A tyrosine sits in a loop of our target, a DUF3888 domain-containing protein from Bacillales, with a glutamine and an asparagine just before it. Nearby, a helical stretch offers a binder a greasier surface of leucine, isoleucine and aromatic rings.

The target sequence: MKKSLLILITFLTLFSYSPVQAETVSKNDIQLHDDLIFIMFYPSIQQELKKQYGEIKQNYCGEITQIKKLPQGSYLFNVTVQVTTFEGAHDPPNDLVAITFSNEKSIEWQAIDFKRRRLKPNEITKCRHPL

The starting design, an 86-residue minibinder: NELDVILETLLELMLQFYSEKERLVDLMHYLNDAYEAAGGGDEELAEQIEEANGQHRAASETLIALPKAYKKNFKERERQRRQQQQ

Co-folded model of the target and the binder:
């Protein structure tokens, strides 16, 4: 009983927001949500890379490129993530990989599409850095 | 509640290791550029590159392993809880 009341009081005090401060951080909040979503997919990303390459594949430059809500009013999504692979100590060859995950047919996210493209030797990758 | 704390801890650890993994890629970029600028063959730079690569692999493996260990521990707690209720 005392813990529940204390948690409720703490919860109420934490939700006292300044409207100005909430508006000034909304852009950073969106990027933090994207970063969090990407992190939650990272074990699945590595699992799919291991499936496709036959080994654990080192990578960098990860980001979410698309979130597509399936039927209106549902909790069904297709989420596309992108990473750049590398060999050994961050050396070519590099692949740009896009993986699409879906929860449409299973409560667990399933990789439903895998695309990769070998980067050309002079191709420059620009990465979005996490906050 | 206990579940919320466990989930927050897991997410904090994953963010920490992911940030370290990405920092190590930036470090490897820097070291590779320095290695090439020196003409190759600098043994100290080669050792630093391999150390950064090893640390990157370890961080990547930790990011795979953390959610699995969390899931295993949660299942074990639930089994023990059910046994105590019988």
């Amino acid at each position: 009983m005392k813990k529940s009341l204390l948690i409720l009081i703490t919860f109420l005090t934490l939700f006292s927001y300044s409207p100005v401060q909430a508006e000034t951080v909304s852009k950073n909040d969106i990027q933090l949500h994207d970063d969090l979503i990407f992190i939650m997919f990272y074990p699945s990303i590595q699992q799919e890379l291991k499936k496709q390459y036959g080994e654990i594949k080192q990578n960098y430059c990860g980001e979410i490129t698309q979130i597509k809500k399936l039927p209106q009013g549902s909790y069904l999504f297709n989420v596309t993530v992108q990473v750049t692979t590398f060999e050994g100590a961050h050396d070519p060859p590099n692949d740009l990989v896009a993986i699409t995950f879906s929860n449409e047919k299973s409560i667990e996210w399933q990789a439903i599409d895998f695309k990769r493209r070998r980067l050309k030797p002079n191709e420059i990758t620009k990465c979005r850095h996490p906050l | 509640n206990e579940l919320d704390v466990i989930l927050e801890t897991l997410l904090e650890l994953m963010l920490q290791f992911y940030s370290e993994k990405e920092r190590l890629v930036d470090l490897m970029h820097y070291l590779n550029d320095a290695y090439e600028a020196a003409g190759g063959g600098d043994e100290e730079l080669a050792e630093q590159i391999e150390e950064a690569n090893g640390q990157h692999r370890a961080a990547s493996e930790t990011l795979i392993a953390l959610p699995k260990a969390y899931k295993k521990n949660f299942k074990e707690r639930e089994r023990q809880r059910r046994q105590q209720q019988q």

That tyrosine is the target's Y60. The binder's first helix runs from target L36 and I39 past Y60 to A89, and its second returns by way of target Q58, Y42 and P43. All structures and binding outcomes here are computed predictions, not measurements. Each mutant is made from the best design so far and compared with it.

## E22L

By the model's reckoning, E22L is a weaker binder than the starting design. The glutamate, on helix 1, lies against target Y60. Leucine could in principle cover a ring too, so the loss may reflect a preference for a polar residue, but the mutant cannot be placed reliably enough to tell.

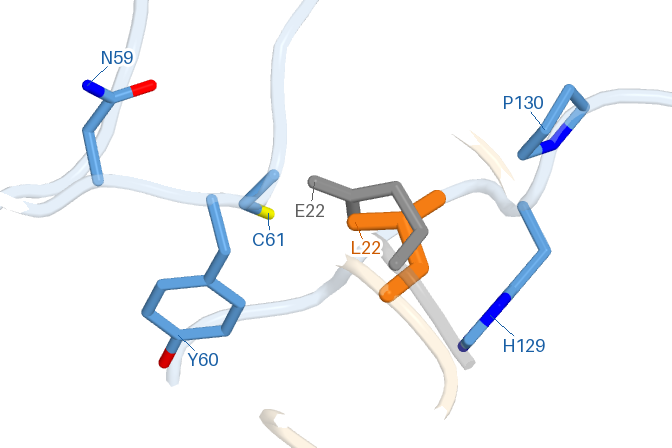
E22L beside target Y60, C61 and P130, with the old side chain in gray, the new one in orange and target residues in blue. In every panel, a dashed line is a polar contact in that particular model; the text follows the consensus of the predictions, so the two can differ.

## H56R/L63K

Here's my read on H56R/L63K: probably a large loss in predicted affinity. On helix 2, H56 hydrogen-bonds to target Q58 and the backbone of N59, while binder L63 rests on target Y42. Long, charged replacements plausibly suit neither job, though the docking is uncertain and either mutation could be responsible.

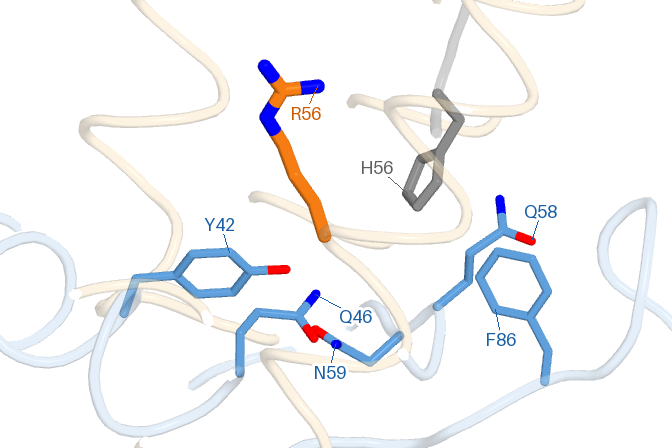
H56R, laid onto the earlier design's pose, near target Q58, N59 and F86.

## V25L/R57Q

Should V25L/R57Q be adopted, the target is expected to be held far more weakly. Binder V25 touches target Y60 from helix 1, and binder R57 hydrogen-bonds to target Q58 from helix 2. Leucine may crowd the ring, or glutamine may fall short of its partner; no dependable structure emerges to settle it.

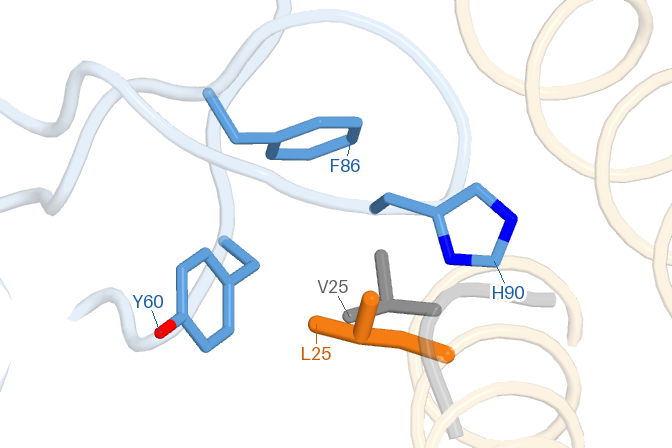
V25L with target Y60, F86 and H90.

## M14W/V25I

The model estimates that M14W/V25I diminishes binding. Both mutations enlarge helix 1 side chains already in contact, M14 with target I39 and P43, and V25 with target Y60. Crowding is a reasonable guess, but the model cannot say where this mutant sits.

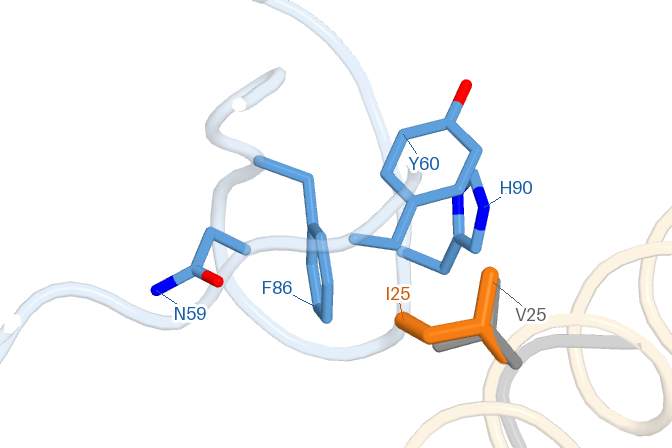
V25I, laid onto the earlier design's pose, near target Y60 and F86.

## Y18T/N53V

Applied to the starting design, Y18T/N53V is predicted to strongly disfavor binding. On helix 1, Y18 spans target F38, I39 and Y42, a lot of surface for a small threonine to cover. On helix 2, valine cannot replace the hydrogen bond from N53 to target Q58. Either loss could matter, and the mutant finds no convincing placement.

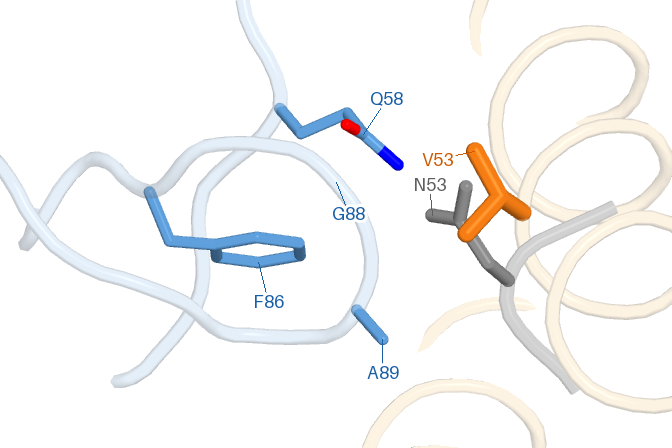
N53V with target Q58, F86, G88 and A89.

## Y18F

In the prediction, Y18F leaves the binder about as sticky toward the target as before. Phenylalanine reaches the same target residues, F38, I39 and Y42, suggesting that the ring does the work and the hydroxyl is dispensable. With no clear gain, the starting design stays.

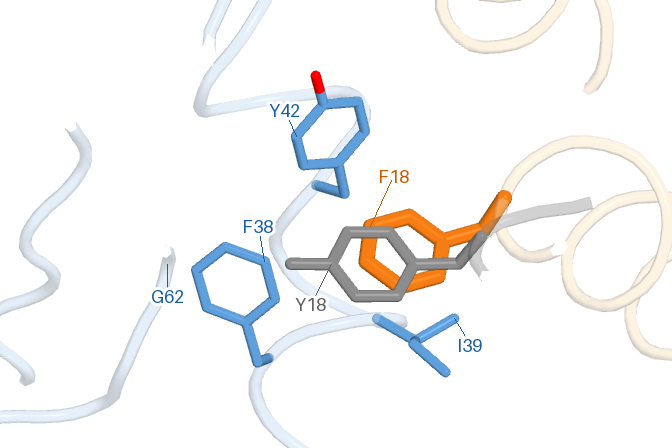
Y18F with target F38, I39 and Y42.

## S19N/V25T

By the model's reckoning, S19N/V25T binds far more strongly than the starting design. Threonine keeps valine's branched shape but swaps a methyl for a hydroxyl, and it touches target F86 as well as Y60. Further along helix 1, H29 and N32 gain contact with target A89, though a few contacts elsewhere drop away.

Binder position 19 has no steady partner before or after. That makes threonine the likelier contributor, but this pair cannot prove it. Both mutations are carried forward.

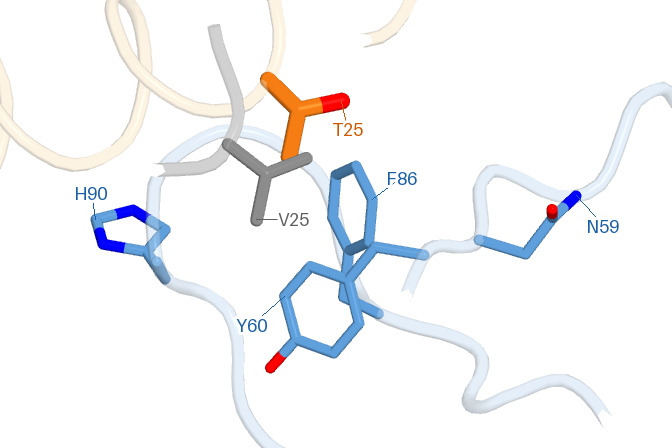
V25T with target N59, Y60, F86 and H90.

## N32H/E50A

My read on N32H/E50A is a probable loss in computed affinity. Binder N32 now nestles against target A89 and H90, hydrogen-bonding to the latter. Histidine bonds to the A89 backbone instead and lets go of H90, while binder H29 loses target A89 and D91. Position 50, on helix 2, makes no lasting contact in either form.

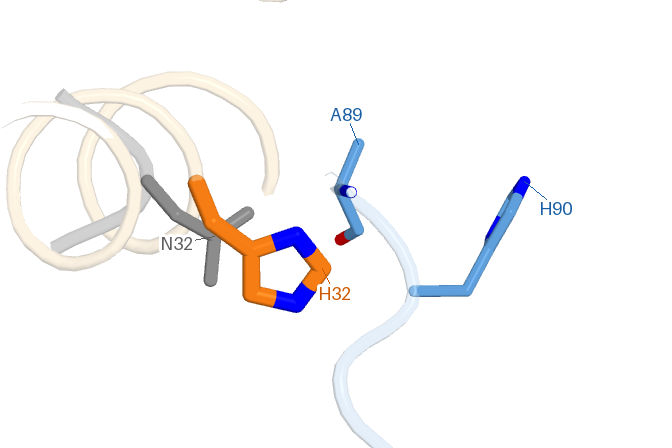
N32H, from the double mutant, with target A89 and H90.

## N32H

Should N32H be adopted alone, the model expects a weaker hold on the target. The ring touches target A89 and H90 but lacks asparagine's hydrogen bond, and binder H29 loses the same contacts again. So N32H is costly even without E50A, perhaps because a compact amide fits this loop better.

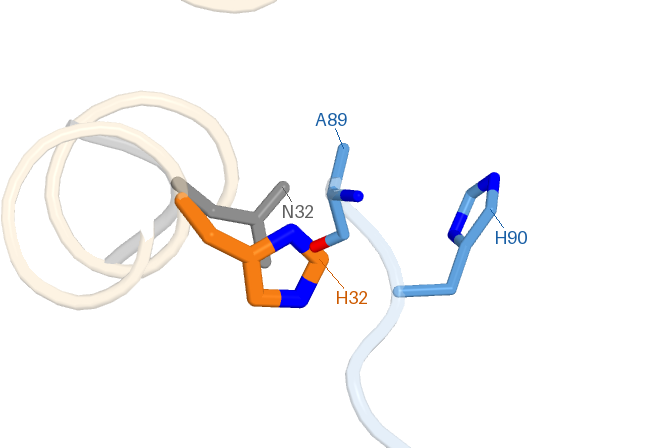
N32H alone, with target A89 and H90.

## L63I

The model estimates that L63I sharply diminishes binding. Isoleucine keeps the contact with target Y42 and even adds P43, so the local contacts do not explain the drop. Its branch close to the backbone may sit less comfortably in helix 2.

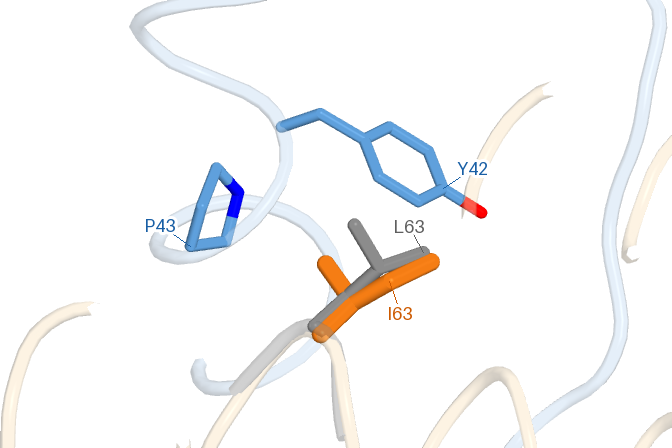
L63I with target Y42 and P43.

## M28L

Applied to the best design so far, M28L disfavors binding in the model. The methionine on helix 1 reaches both target F86 and A89, whereas leucine reaches only F86. Binder H56 also loses its hydrogen bond to target Q58. A longer, more flexible chain seems to bridge this space better.

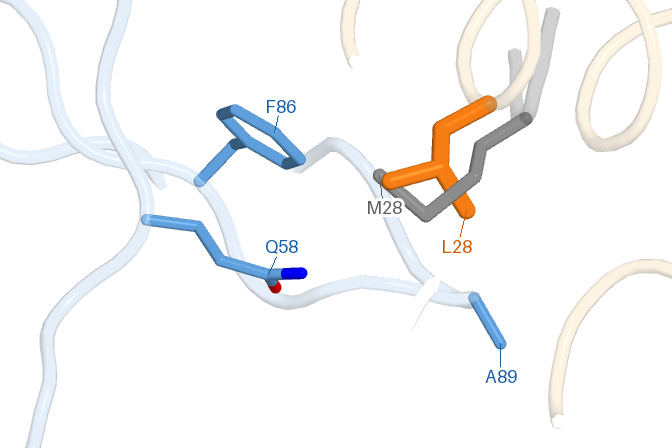
M28L with target Q58, F86 and A89.

## T25V/N32H

As modelled, T25V/N32H renders the binder far less sticky. Going back to valine gives up target F86, and the histidine loses target H90. Because this pair fares worse than N32H alone, it supports the idea that binder T25 contributed to the earlier gain.

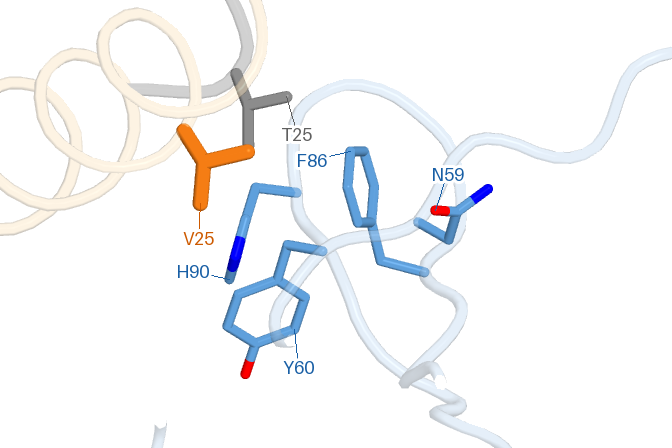
T25V with target N59, Y60, F86 and H90.

## H56E/P67F

By the model's reckoning, H56E/P67F is a much weaker binder than the best design so far. Glutamate keeps a hydrogen bond to target Q58 but loses histidine's close fit against Q58 and F86. Further along helix 2, phenylalanine touches target M40 as well as proline's old partner, P43. Losing the histidine ring is a plausible cause, but the two effects cannot be separated.

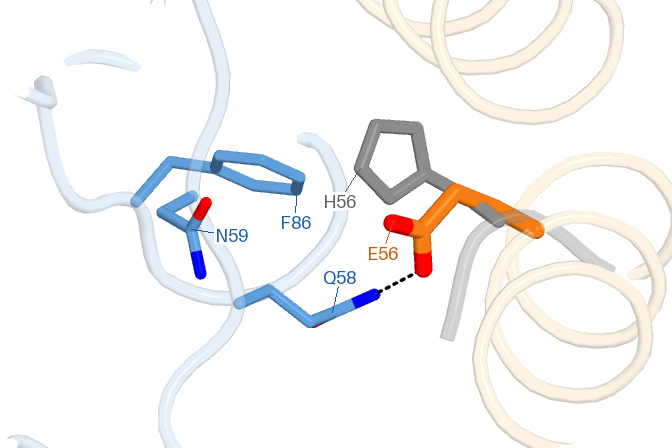
H56E near target Q58, N59 and F86, with the old binder laid onto the new pose.

## P67V

Here's my read on P67V: probably a gain in predicted affinity. Where proline met only target P43, valine meets I39, M40 and P43. It offers a small greasy side chain to a greasy patch and restores the backbone NH that a helix normally uses, and either could help.

The binder also shifts: its L15 reaches target L36, and its Y18 trades target Y42 for D35 and P130. P67V is carried forward.

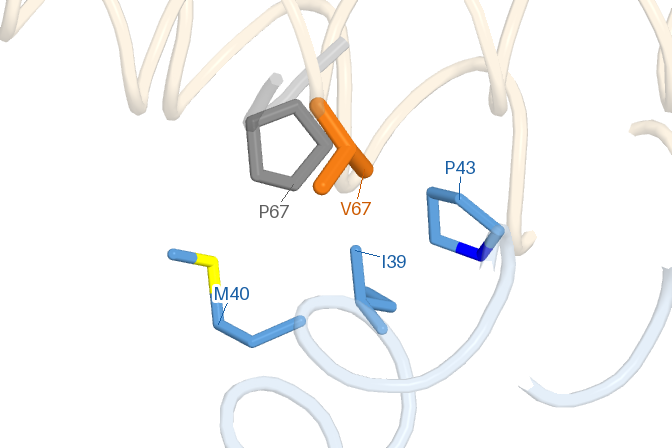
P67V near target I39, M40 and P43, with the old binder laid onto the new pose.

## T25Y/S60N

With T25Y/S60N, the target is expected to be held about equally tightly. Tyrosine adds a hydrogen bond to target Y60 and touches F86, which threonine no longer reaches in the shifted pose. On helix 2, asparagine keeps serine's bond to target Y42. Binder M28 and H29 lose loop contacts, however, possibly cancelling the gains. The pair is not kept.

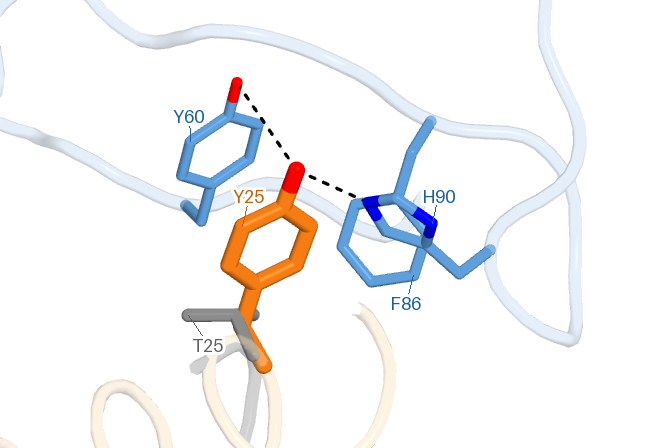
T25Y with target Y60, F86 and H90.

## E22P

The model estimates that E22P greatly diminishes binding. Binder E22 now lies against target Y60 and P130 and hydrogen-bonds to the backbone of C61. Proline exchanges all that for a contact with target H129, and it may distort helix 1 as well.

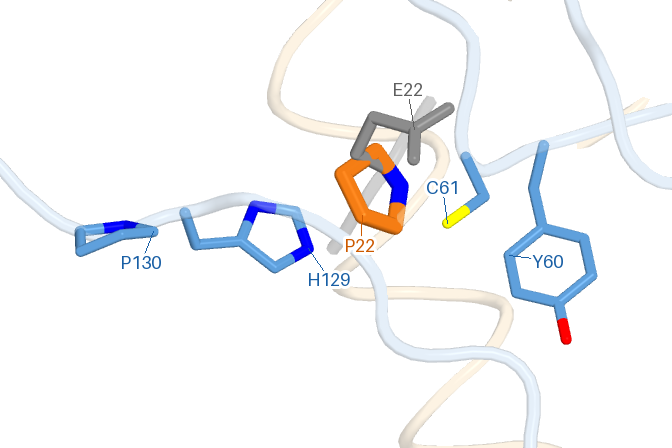
E22P with target Y60, C61, H129 and P130.

## L63P

Applied to the best design so far, L63P is computed to heavily disfavor binding. It removes the leucine that leans on target Y42 and puts a likely kink in helix 2. No trustworthy complex results, so the explanation remains an inference, but even the conservative isoleucine fared badly here.

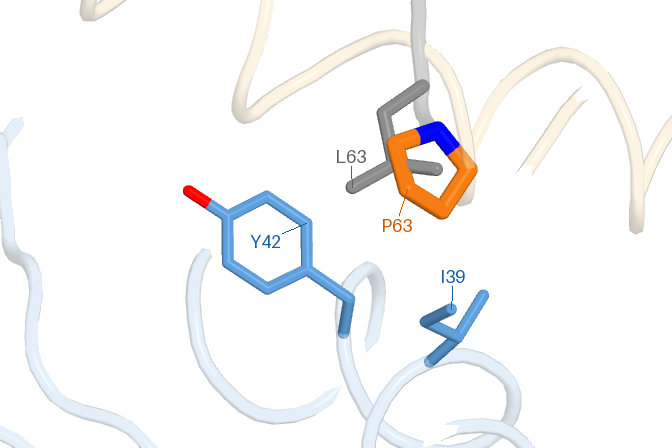
L63P, laid onto the earlier design's pose, near target I39 and Y42.

## K21Y

In the prediction, K21Y makes the binder less sticky. The lysine on helix 1 touches target Y42 and bonds to the backbone of N59. Tyrosine keeps both interactions and adds hydrogen bonds, but its binder neighbor E22 loses target Y60 and C61. The bulky ring may cost more next door than it earns locally.

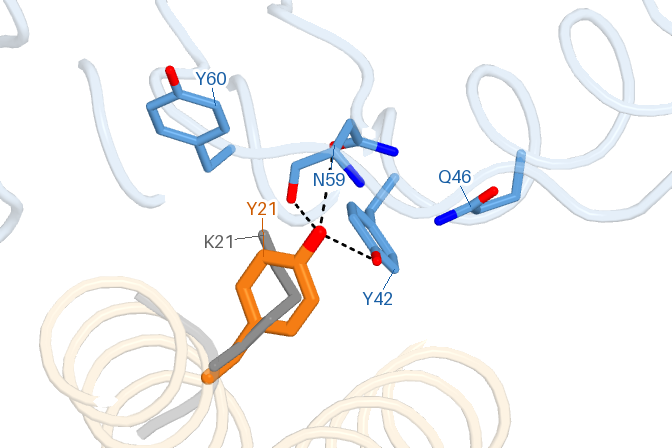
K21Y near target Y42, N59 and Y60, with the old binder laid onto the new pose.

## H56L

By the model's reckoning, H56L binds far more weakly than the best design so far. Leucine still sits against target Q58 and F86, but it cannot make histidine's hydrogen bonds to Q58 and the N59 backbone. Filling the space is apparently not enough at this polar loop.

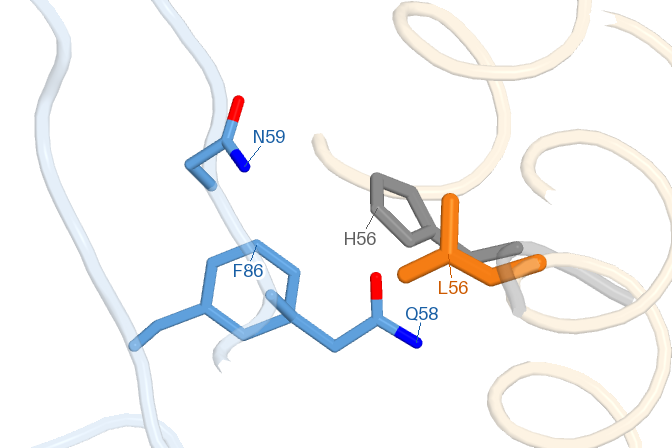
H56L with target Q58, N59 and F86.

## What this target wants

The best design overall is S19N/V25T/P67V, predicted to bind far better than the start, with a confidently modelled interface.

Its sequence: NELDVILETLLELMLQFYNEKERLTDLMHYLNDAYEAAGGGDEELAEQIEEANGQHRAASETLIALVKAYKKNFKERERQRRQQQQ

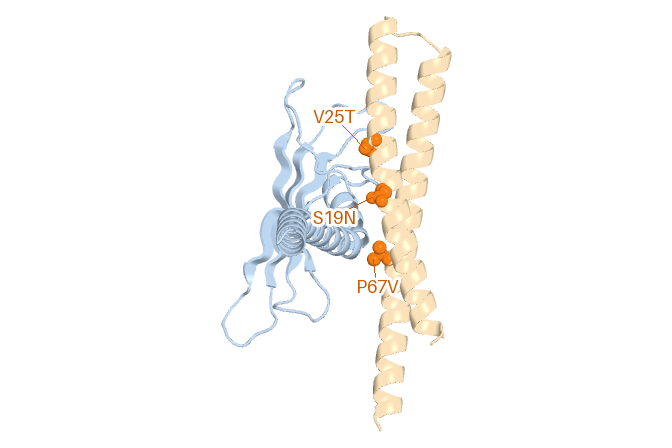
The final complex, with the target in pale blue, the binder in pale orange and the side chains changed by S19N/V25T/P67V as orange spheres.

Against the target's helical surface, the predictions favor hydrophobic binder residues: L11, M14 and L15 along target L32, L36 and I39, an aromatic ring at 18, leucine at 63 against target Y42, and valine at 67 against target I39, M40 and P43.

Along the target's loops, they favor binder side chains that combine a close fit with hydrogen bonding. H56 is the clearest case, joined by K21, E22 and N32, with a flexible methionine at 28. Threonine suits binder position 25 opposite target Y60, and tyrosine is tolerated there alongside S60N. Binder N53 and R57 both meet target Q58, though they were changed only in pairs.

The predictions argue against proline at binder positions 22 and 63, leucine at 22, 28 or 56, and bulky rings at 21 and 32. They also warn against trusting a swap because it looks conservative or adds a contact: L63I does both, and its predicted binding falls sharply.